# A helical minibinder for the phosphohistidine phosphatase SixA

The target, SixA from Pseudomonadota: MQLVLVQHGQAVPKDQDPSRPLTDTGRRDADALASFLGRAEAVPPTVWHSGKPRARQTAETLSVGNAAAARDGLGPSDDVEPVAAELAERQSDLMIVGHQPFLGRLASRLLTGDPAGMTVAFEPGSAVGLDRTDEGWALAWMVRPGLFTRG

The starting binder, 73 residues long: SKKRKESLSKLIERALRQYKEQKSKFKKFVDEVADKGGEEAEEEVEIAMRVFEDFEKQVMAQIDYLRKKLKEQ

Backbone model:
Amino acid sequence: MQLVLVQHGQAVPKDQDPSRPLTDTGRRDADALASFLGRAEAVPPTVWHSGKPRARQTAETLSVGNAAAARDGLGPSDDVEPVAAELAERQSDLMIVGHQPFLGRLASRLLTGDPAGMTVAFEPGSAVGLDRTDEGWALAWMVRPGLFTRG
Amino acid sequence: SKKRKESLSKLIERALRQYKEQKSKFKKFVDEVADKGGEEAEEEVEIAMRVFEDFEKQVMAQIDYLRKKLKEQ
Repeated sequence: MQLVLVQHGQAVPKDQDPSRPLTDTGRRDADALASFLGRAEAVPPTVWHSGKPRARQTAETLSVGNAAAARDGLGPSDDVEPVAAELAERQSDLMIVGHQPFLGRLASRLLTGDPAGMTVAFEPGSAVGLDRTDEGWALAWMVRPGLFTRG
Repeated sequence: SKKRKESLSKLIERALRQYKEQKSKFKKFVDEVADKGGEEAEEEVEIAMRVFEDFEKQVMAQIDYLRKKLKEQ
């Protein structure tokens, strides 16, 4: 079972727009990630997001057709355990588009058994690939927006 | 604590196995792209190297953490 965790692209500051949609940079980074994952055939057919505009916009850019769906329990400060328990039983591949600190805590929980066990590197527009087998979860790959530009 | 030690050991083994698999895929990709030659091939290799380096750093941090926790058991 493949899991792809995506932090939403750069979003407008709350003081500028309370709904915090993607910035132009955030949209360009999401487009670049979509192209990269598409070429790698690494986009799961099911995509969940938190329902926040920035996460929804990122998920819609990454998903094919209308595969993106909002799910409760994926907010920035939500408890990761309910999702981790659901993922332990899931058989089909999944992408989750969400936020920090939730995504880092979820990744640490899967990789170490402790949501506070280690820091997993995320930034806006980055993605982390995880694989679950009968032997447990392992980190498979990770990408960040800076990888798509020479610099 | 025996159950916790066993769980931590399994996570370490799982991480090492995935790391070896990804490293093998990375080396194969680099070899195949290098055979193409040219500026585009050089860019693809550089991106792949940076992707693998970030992945390797993260896996090594995970393994170090798990080994530390195993010793504390």

The site centers on a target strand running from A138 to V143, flanked by a helix ending in L111 and T112 and by loops carrying M118 and E135. Binder helix 1 lies along the region around target D131 and E135, while helix 2 covers the strand and reaches T112. All structures here are computed, and every statement about binding is a prediction drawn from them, with nothing measured.

## The central strand and its flanks

Candidate 1. What follows from editing the starting binder with E to I at position 43, F to G at position 55 and Y to R at position 65? E43 has no stable partner, F55 rests on target L139, A140 and W141, and Y65 meets target T112 and G117.

Result: Predicted affinity falls sharply, and no reliable bound arrangement emerges. Stripping the ring from position 55 is a plausible cause, though the edits cannot be separated.

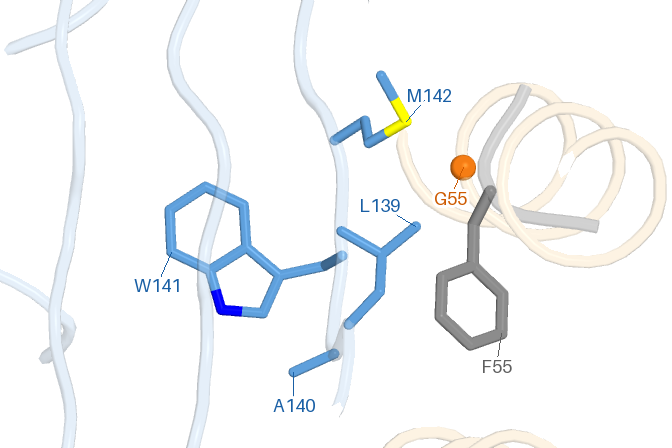
F to G at position 55 beside target L139 to M142, with the old side chain gray, the new residue orange and the target blue. These views use one predicted model apiece and draw its polar contacts as dashes; the discussion ignores those that don't recur across predictions.

Candidate 2. Binder R14 hydrogen-bonds to target T133 and the backbone of D131 and G136, and touches E135, G136 and A138. How does R to I at position 14 fare?

Result: The edit is predicted to be helpful, and this becomes the running best. I14 gives up the hydrogen bonds but keeps the packing, while binder K10 gains a salt bridge to target E135. A compact hydrophobic side chain may cover this patch without the cost of partly burying a charge.

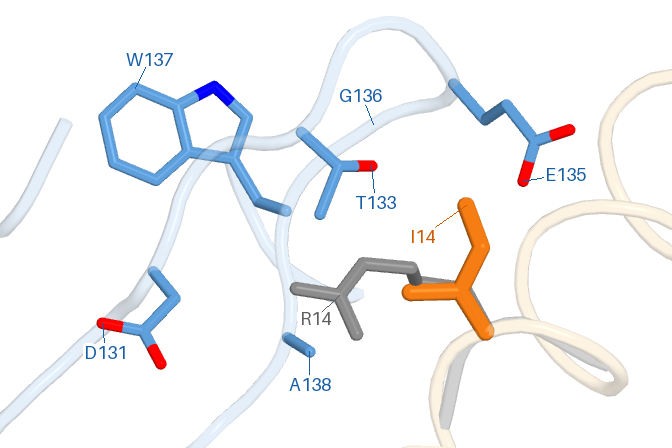
R to I at position 14, with target D131, T133, E135, G136 and A138.

Candidate 3. With I14 carried forward, what do E to Q at position 39, Q to E at position 62 and Y to F at position 65 do? E39 makes no lasting contact. Q62 touches target L111 and M118 and hydrogen-bonds to the L111 backbone, while Y65 lies against target T112 and G117.

Result: The modelled interface deteriorates badly, leaving the binder's placement uncertain. Glutamate at 62 may be responsible, since it brings charge to a hydrophobic patch and cannot donate a hydrogen bond.

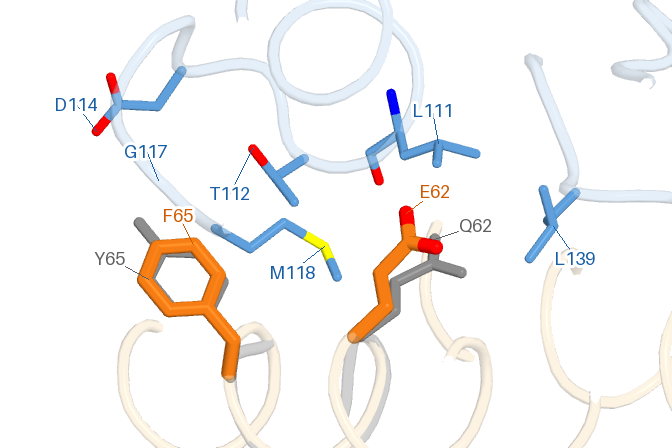
Q to E at position 62 and Y to F at position 65, overlaid on the earlier pose near target L111, T112, G117 and M118.

Candidate 4. Binder I14 touches target E135, G136 and A138, V51 touches target V143 and L147, and V59 touches target L139. What comes of I to L at position 14 plus V to L at positions 51 and 59?

Result: This candidate is predicted to bind more weakly. The leucines keep those partners, and L51 adds target F36. Binder Q18 and Y65 find new hydrogen bonds, but K10 loses its salt bridge and Q18 leaves target D131 and A140. The altered shapes may shift how the helices sit.

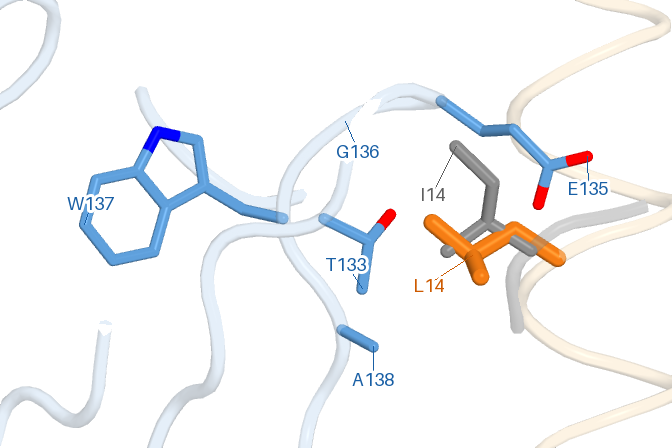
I to L at position 14 against target E135, G136 and A138.

Candidate 5. What happens with S in place of the binder valine that touches target V143 and L147, the single edit V to S at position 51?

Result: Predicted affinity is about unchanged, and candidate 2 remains the running best. S51 trades that packing for a hydrogen bond to the target M142 backbone, perhaps an even exchange. Binder D54 also loses touch with M142, and binder R50 nears the like-charged target R144.

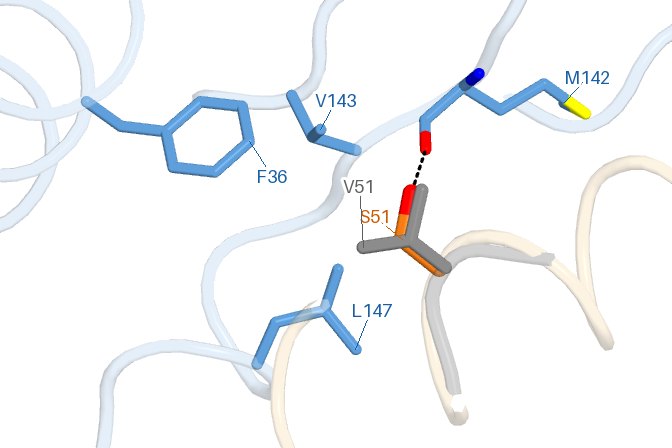
V to S at position 51 among target F36, M142, V143 and L147.

Candidate 6. Binder Q18 hydrogen-bonds to target D131 and touches A138 and A140, F55 covers the strand, and Y65 meets target T112 and G117. How do Q to M at position 18, F to I at position 55 and Y to R at position 65 compare?

Result: Together they are predicted to be very harmful, and no dependable complex forms in the model. Losing a hydrogen bond and both aromatic rings could explain it.

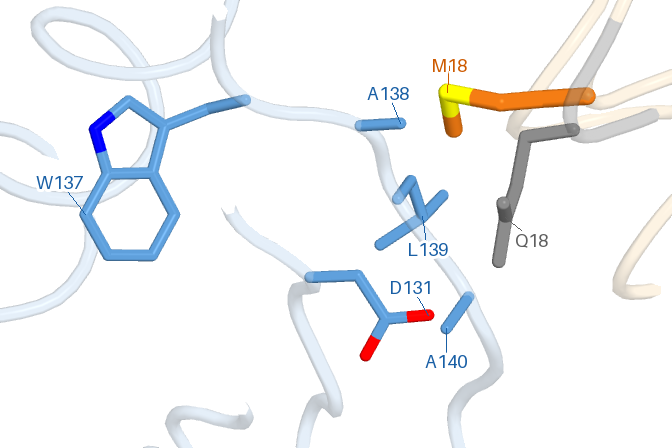
Q to M at position 18, laid onto the earlier pose beside target D131, A138 and A140.

Candidate 7. Binder E44 has no persistent contact with the target. Does E to A at position 44 matter?

Result: The edit is predicted to be harmless, but is not kept. Alanine finds no partner either, which likely explains the lack of effect.

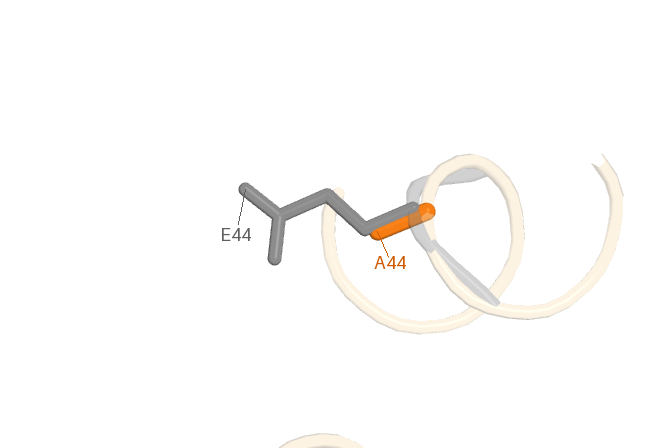
E to A at position 44, with no target residue near enough to draw.

Candidate 8. What about R to M at position 50, V to A at position 51 and F to W at position 55? In the running best, R50 touches target L147, V51 touches target V143 and L147, and F55 covers target L139 to W141.

Result: The binder is predicted to bind far more weakly and cannot be placed with confidence. Since position 51 tolerates a small serine, the bulky tryptophan is a likelier culprit than the alanine, although no edit is isolated.

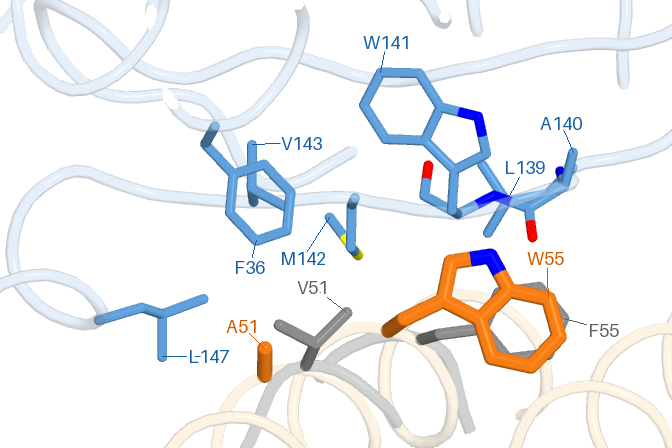
F to W at position 55 and V to A at position 51, superposed on the earlier pose by target L139 to V143 and L147.

Candidate 9. Binder L16 has no regular target partner, Q18 bonds to target D131, and F55 spans target L139 to W141. What is the effect of L to Q at position 16, Q to T at position 18 and F to L at position 55?

Result: The modelled interface deteriorates. T18 touches only target A138, and L55 keeps target L139 and A140 but misses W141. The smaller side chains seem to lack reach, despite new contacts from binder Q58 and Y65.

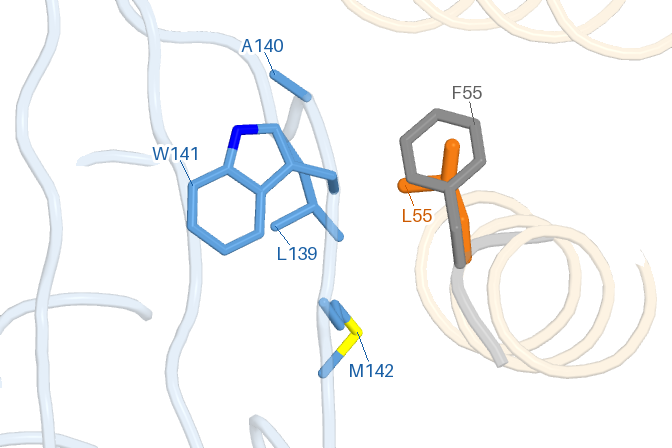
F to L at position 55 over target L139 to M142.

## The helix end and the adjoining loop

Candidate 10. Binder L11 touches target T112, R50 touches target L147, and Q62 meets target L111 and M118, with a backbone hydrogen bond to L111. How does the design respond to L to R at position 11, R to G at position 50 and Q to L at position 62?

Result: Predicted affinity rises, and all three edits join the running best. R11 hydrogen-bonds to the backbone of target L110 and L111, despite the positive target R109 nearby. L62 sits against target L111 and M118, binder Y65 also reaches M118, and G50 only grazes target L147. Arginine plausibly satisfies exposed carbonyls at the helix end while leucine suits the hydrophobic patch, but the credit cannot be divided.

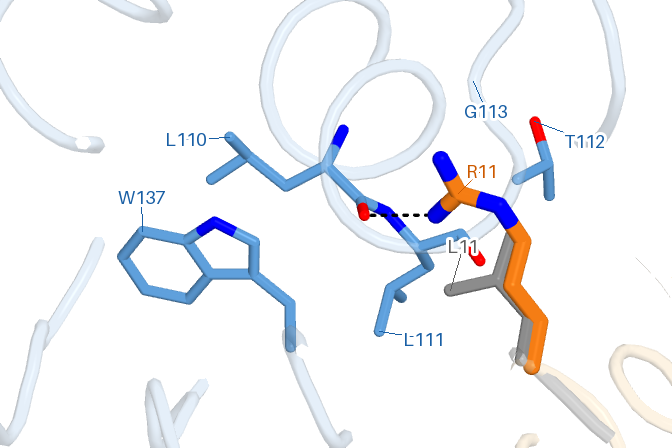
L to R at position 11 beside target L110, L111 and T112.

Candidate 11. Binder Y65 now lies on target T112, G117 and M118. What does Y to N at position 65 do?

Result: The modelled interface holds roughly level, so the running best stands. N65 hydrogen-bonds to the target G117 backbone and binder I47 picks up target F148, possibly offsetting the lost ring.

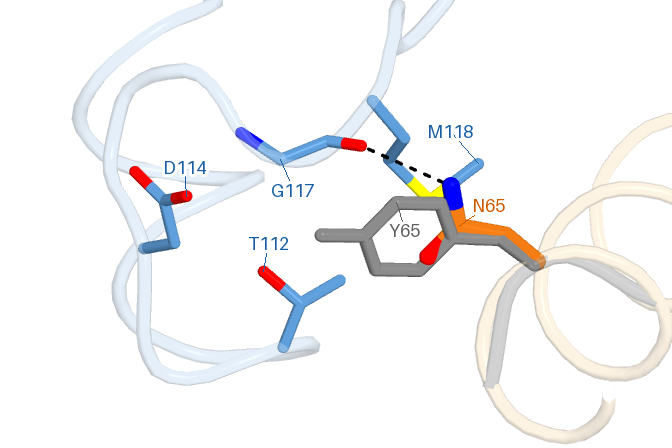
Y to N at position 65 near target T112, D114, G117 and M118.

Candidate 12. Binder R17 forms a salt bridge with target E135, and Q18 bonds to target D131. Q58 hydrogen-bonds to the backbone of target T119 and A121 amid V120, L139 and M142. What follows from R to Y at position 17, Q to N at position 18 and Q to R at position 58?

Result: Predicted affinity falls steeply. Y17 has no stable partner, N18 exchanges target D131 for the L139 backbone, and R58 keeps target T119 but loses V120 and A121. Binder D54 and F55 also lose some strand packing. Several losses probably add up.

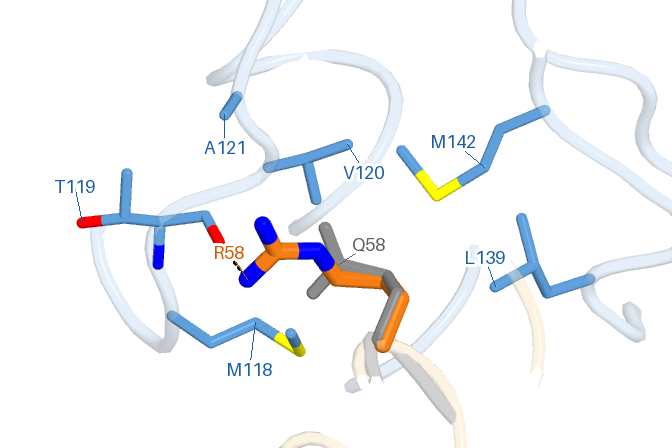
Q to R at position 58 with target T119, V120, A121, L139 and M142.

Candidate 13. How does Q to Y at position 58 fare alone, replacing the amide that bonds to target T119 and A121?

Result: The edit is predicted to be harmful. Y58 touches target V120, A121 and M142 without the backbone hydrogen bonds, and binder D54, F55 and Y65 each lose packing. The ring appears too bulky and cannot mimic the amide's bonding.

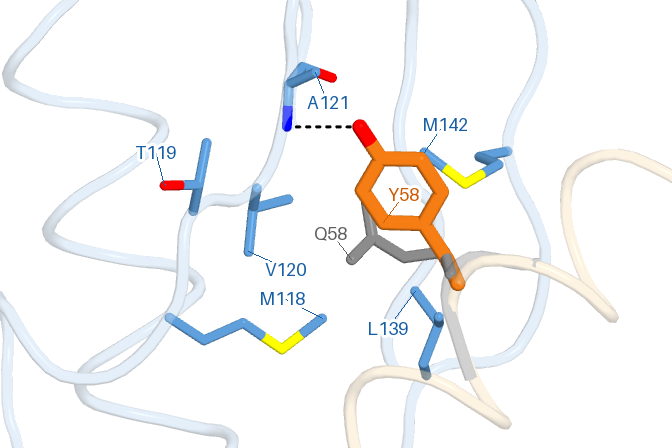
Q to Y at position 58 beside target M118 to A121, L139 and M142.

## The rim and the length of helix 2

Candidate 14. Binder E44 still lacks a steady partner. What does E to Q at position 44 change?

Result: Predicted affinity stays about the same, and the edit is not carried forward. Q44 also makes no lasting contact, suggesting that charge here matters little.

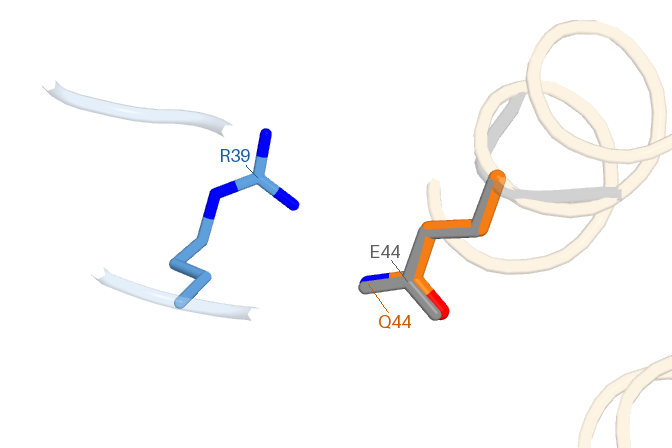
E to Q at position 44, with target R39.

Candidate 15. Binder R11 bonds to the target helix end, L62 touches target L111 and M118, and Y65 covers target T112, G117 and M118. What comes of R to E at position 11, L to M at position 62 and Y to M at position 65?

Result: This candidate is predicted to bind much more weakly, with no trustworthy bound position. Glutamate cannot donate hydrogen bonds to backbone carbonyls, a likely problem, though the methionines may contribute.

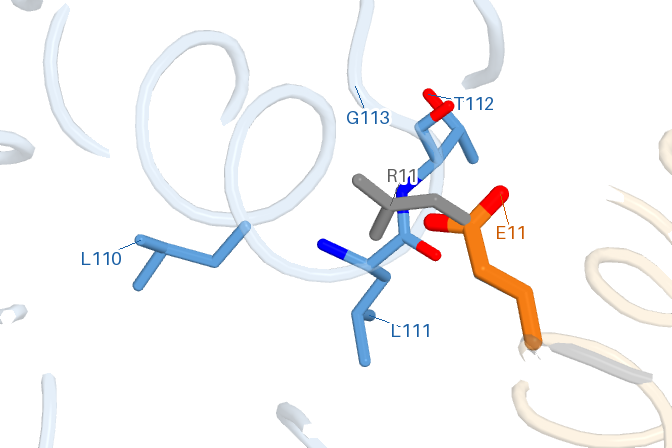
R to E at position 11, placed on the earlier pose by target L110 to G113.

Candidate 16. Binder F55 covers the strand, Q58 bonds to target T119 and A121, and L66 touches target T112. How do F to M at position 55, Q to N at position 58 and L to Q at position 66 fare?

Result: The modelled interface deteriorates severely, and no convincing arrangement remains. Asparagine may fall short of the loop, while the other edits may weaken packing.

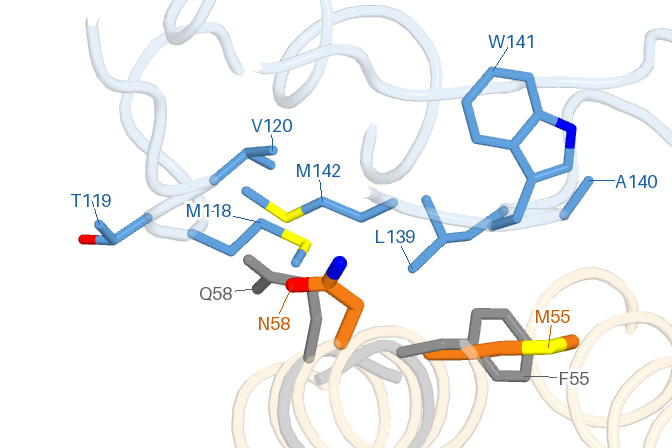
Q to N at position 58 and F to M at position 55, with target M118 to V120 and L139 to M142.

## The whole interface

Candidate 10 is the overall best and is predicted to bind far more tightly than the start. It carries R11, I14, G50 and L62.

Its sequence: SKKRKESLSKRIEIALRQYKEQKSKFKKFVDEVADKGGEEAEEEVEIAMGVFEDFEKQVMALIDYLRKKLKEQ

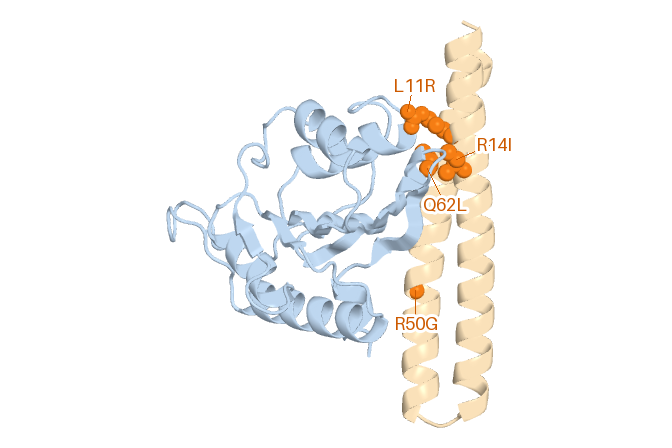
The final complex, with the target pale blue, the binder pale orange and side chains that differ from the start as orange spheres.

The predictions favor a binder that covers the hydrophobic strand and hydrogen-bonds to the backbone beside it. At the center, that means glutamine at 58 for target T119 and A121, and phenylalanine at 55 over target L139 to W141, although F55 is only ever replaced alongside other edits. Along helix 1, they favor isoleucine over arginine at 14, with K10 and R17 pairing with target E135 and Q18 reaching target D131. At the target helix end, they favor arginine at 11 and leucine at 62, a pairing that arrives together with glycine at 50.

Binder position 44 is permissive, and positions 51 and 65 accept small polar residues that find a backbone partner. The predictions argue against bulky replacements at 58 and, less certainly because the edits come in groups, against resizing 55, shortening 18 or 58, or placing negative charge at 11 or 62.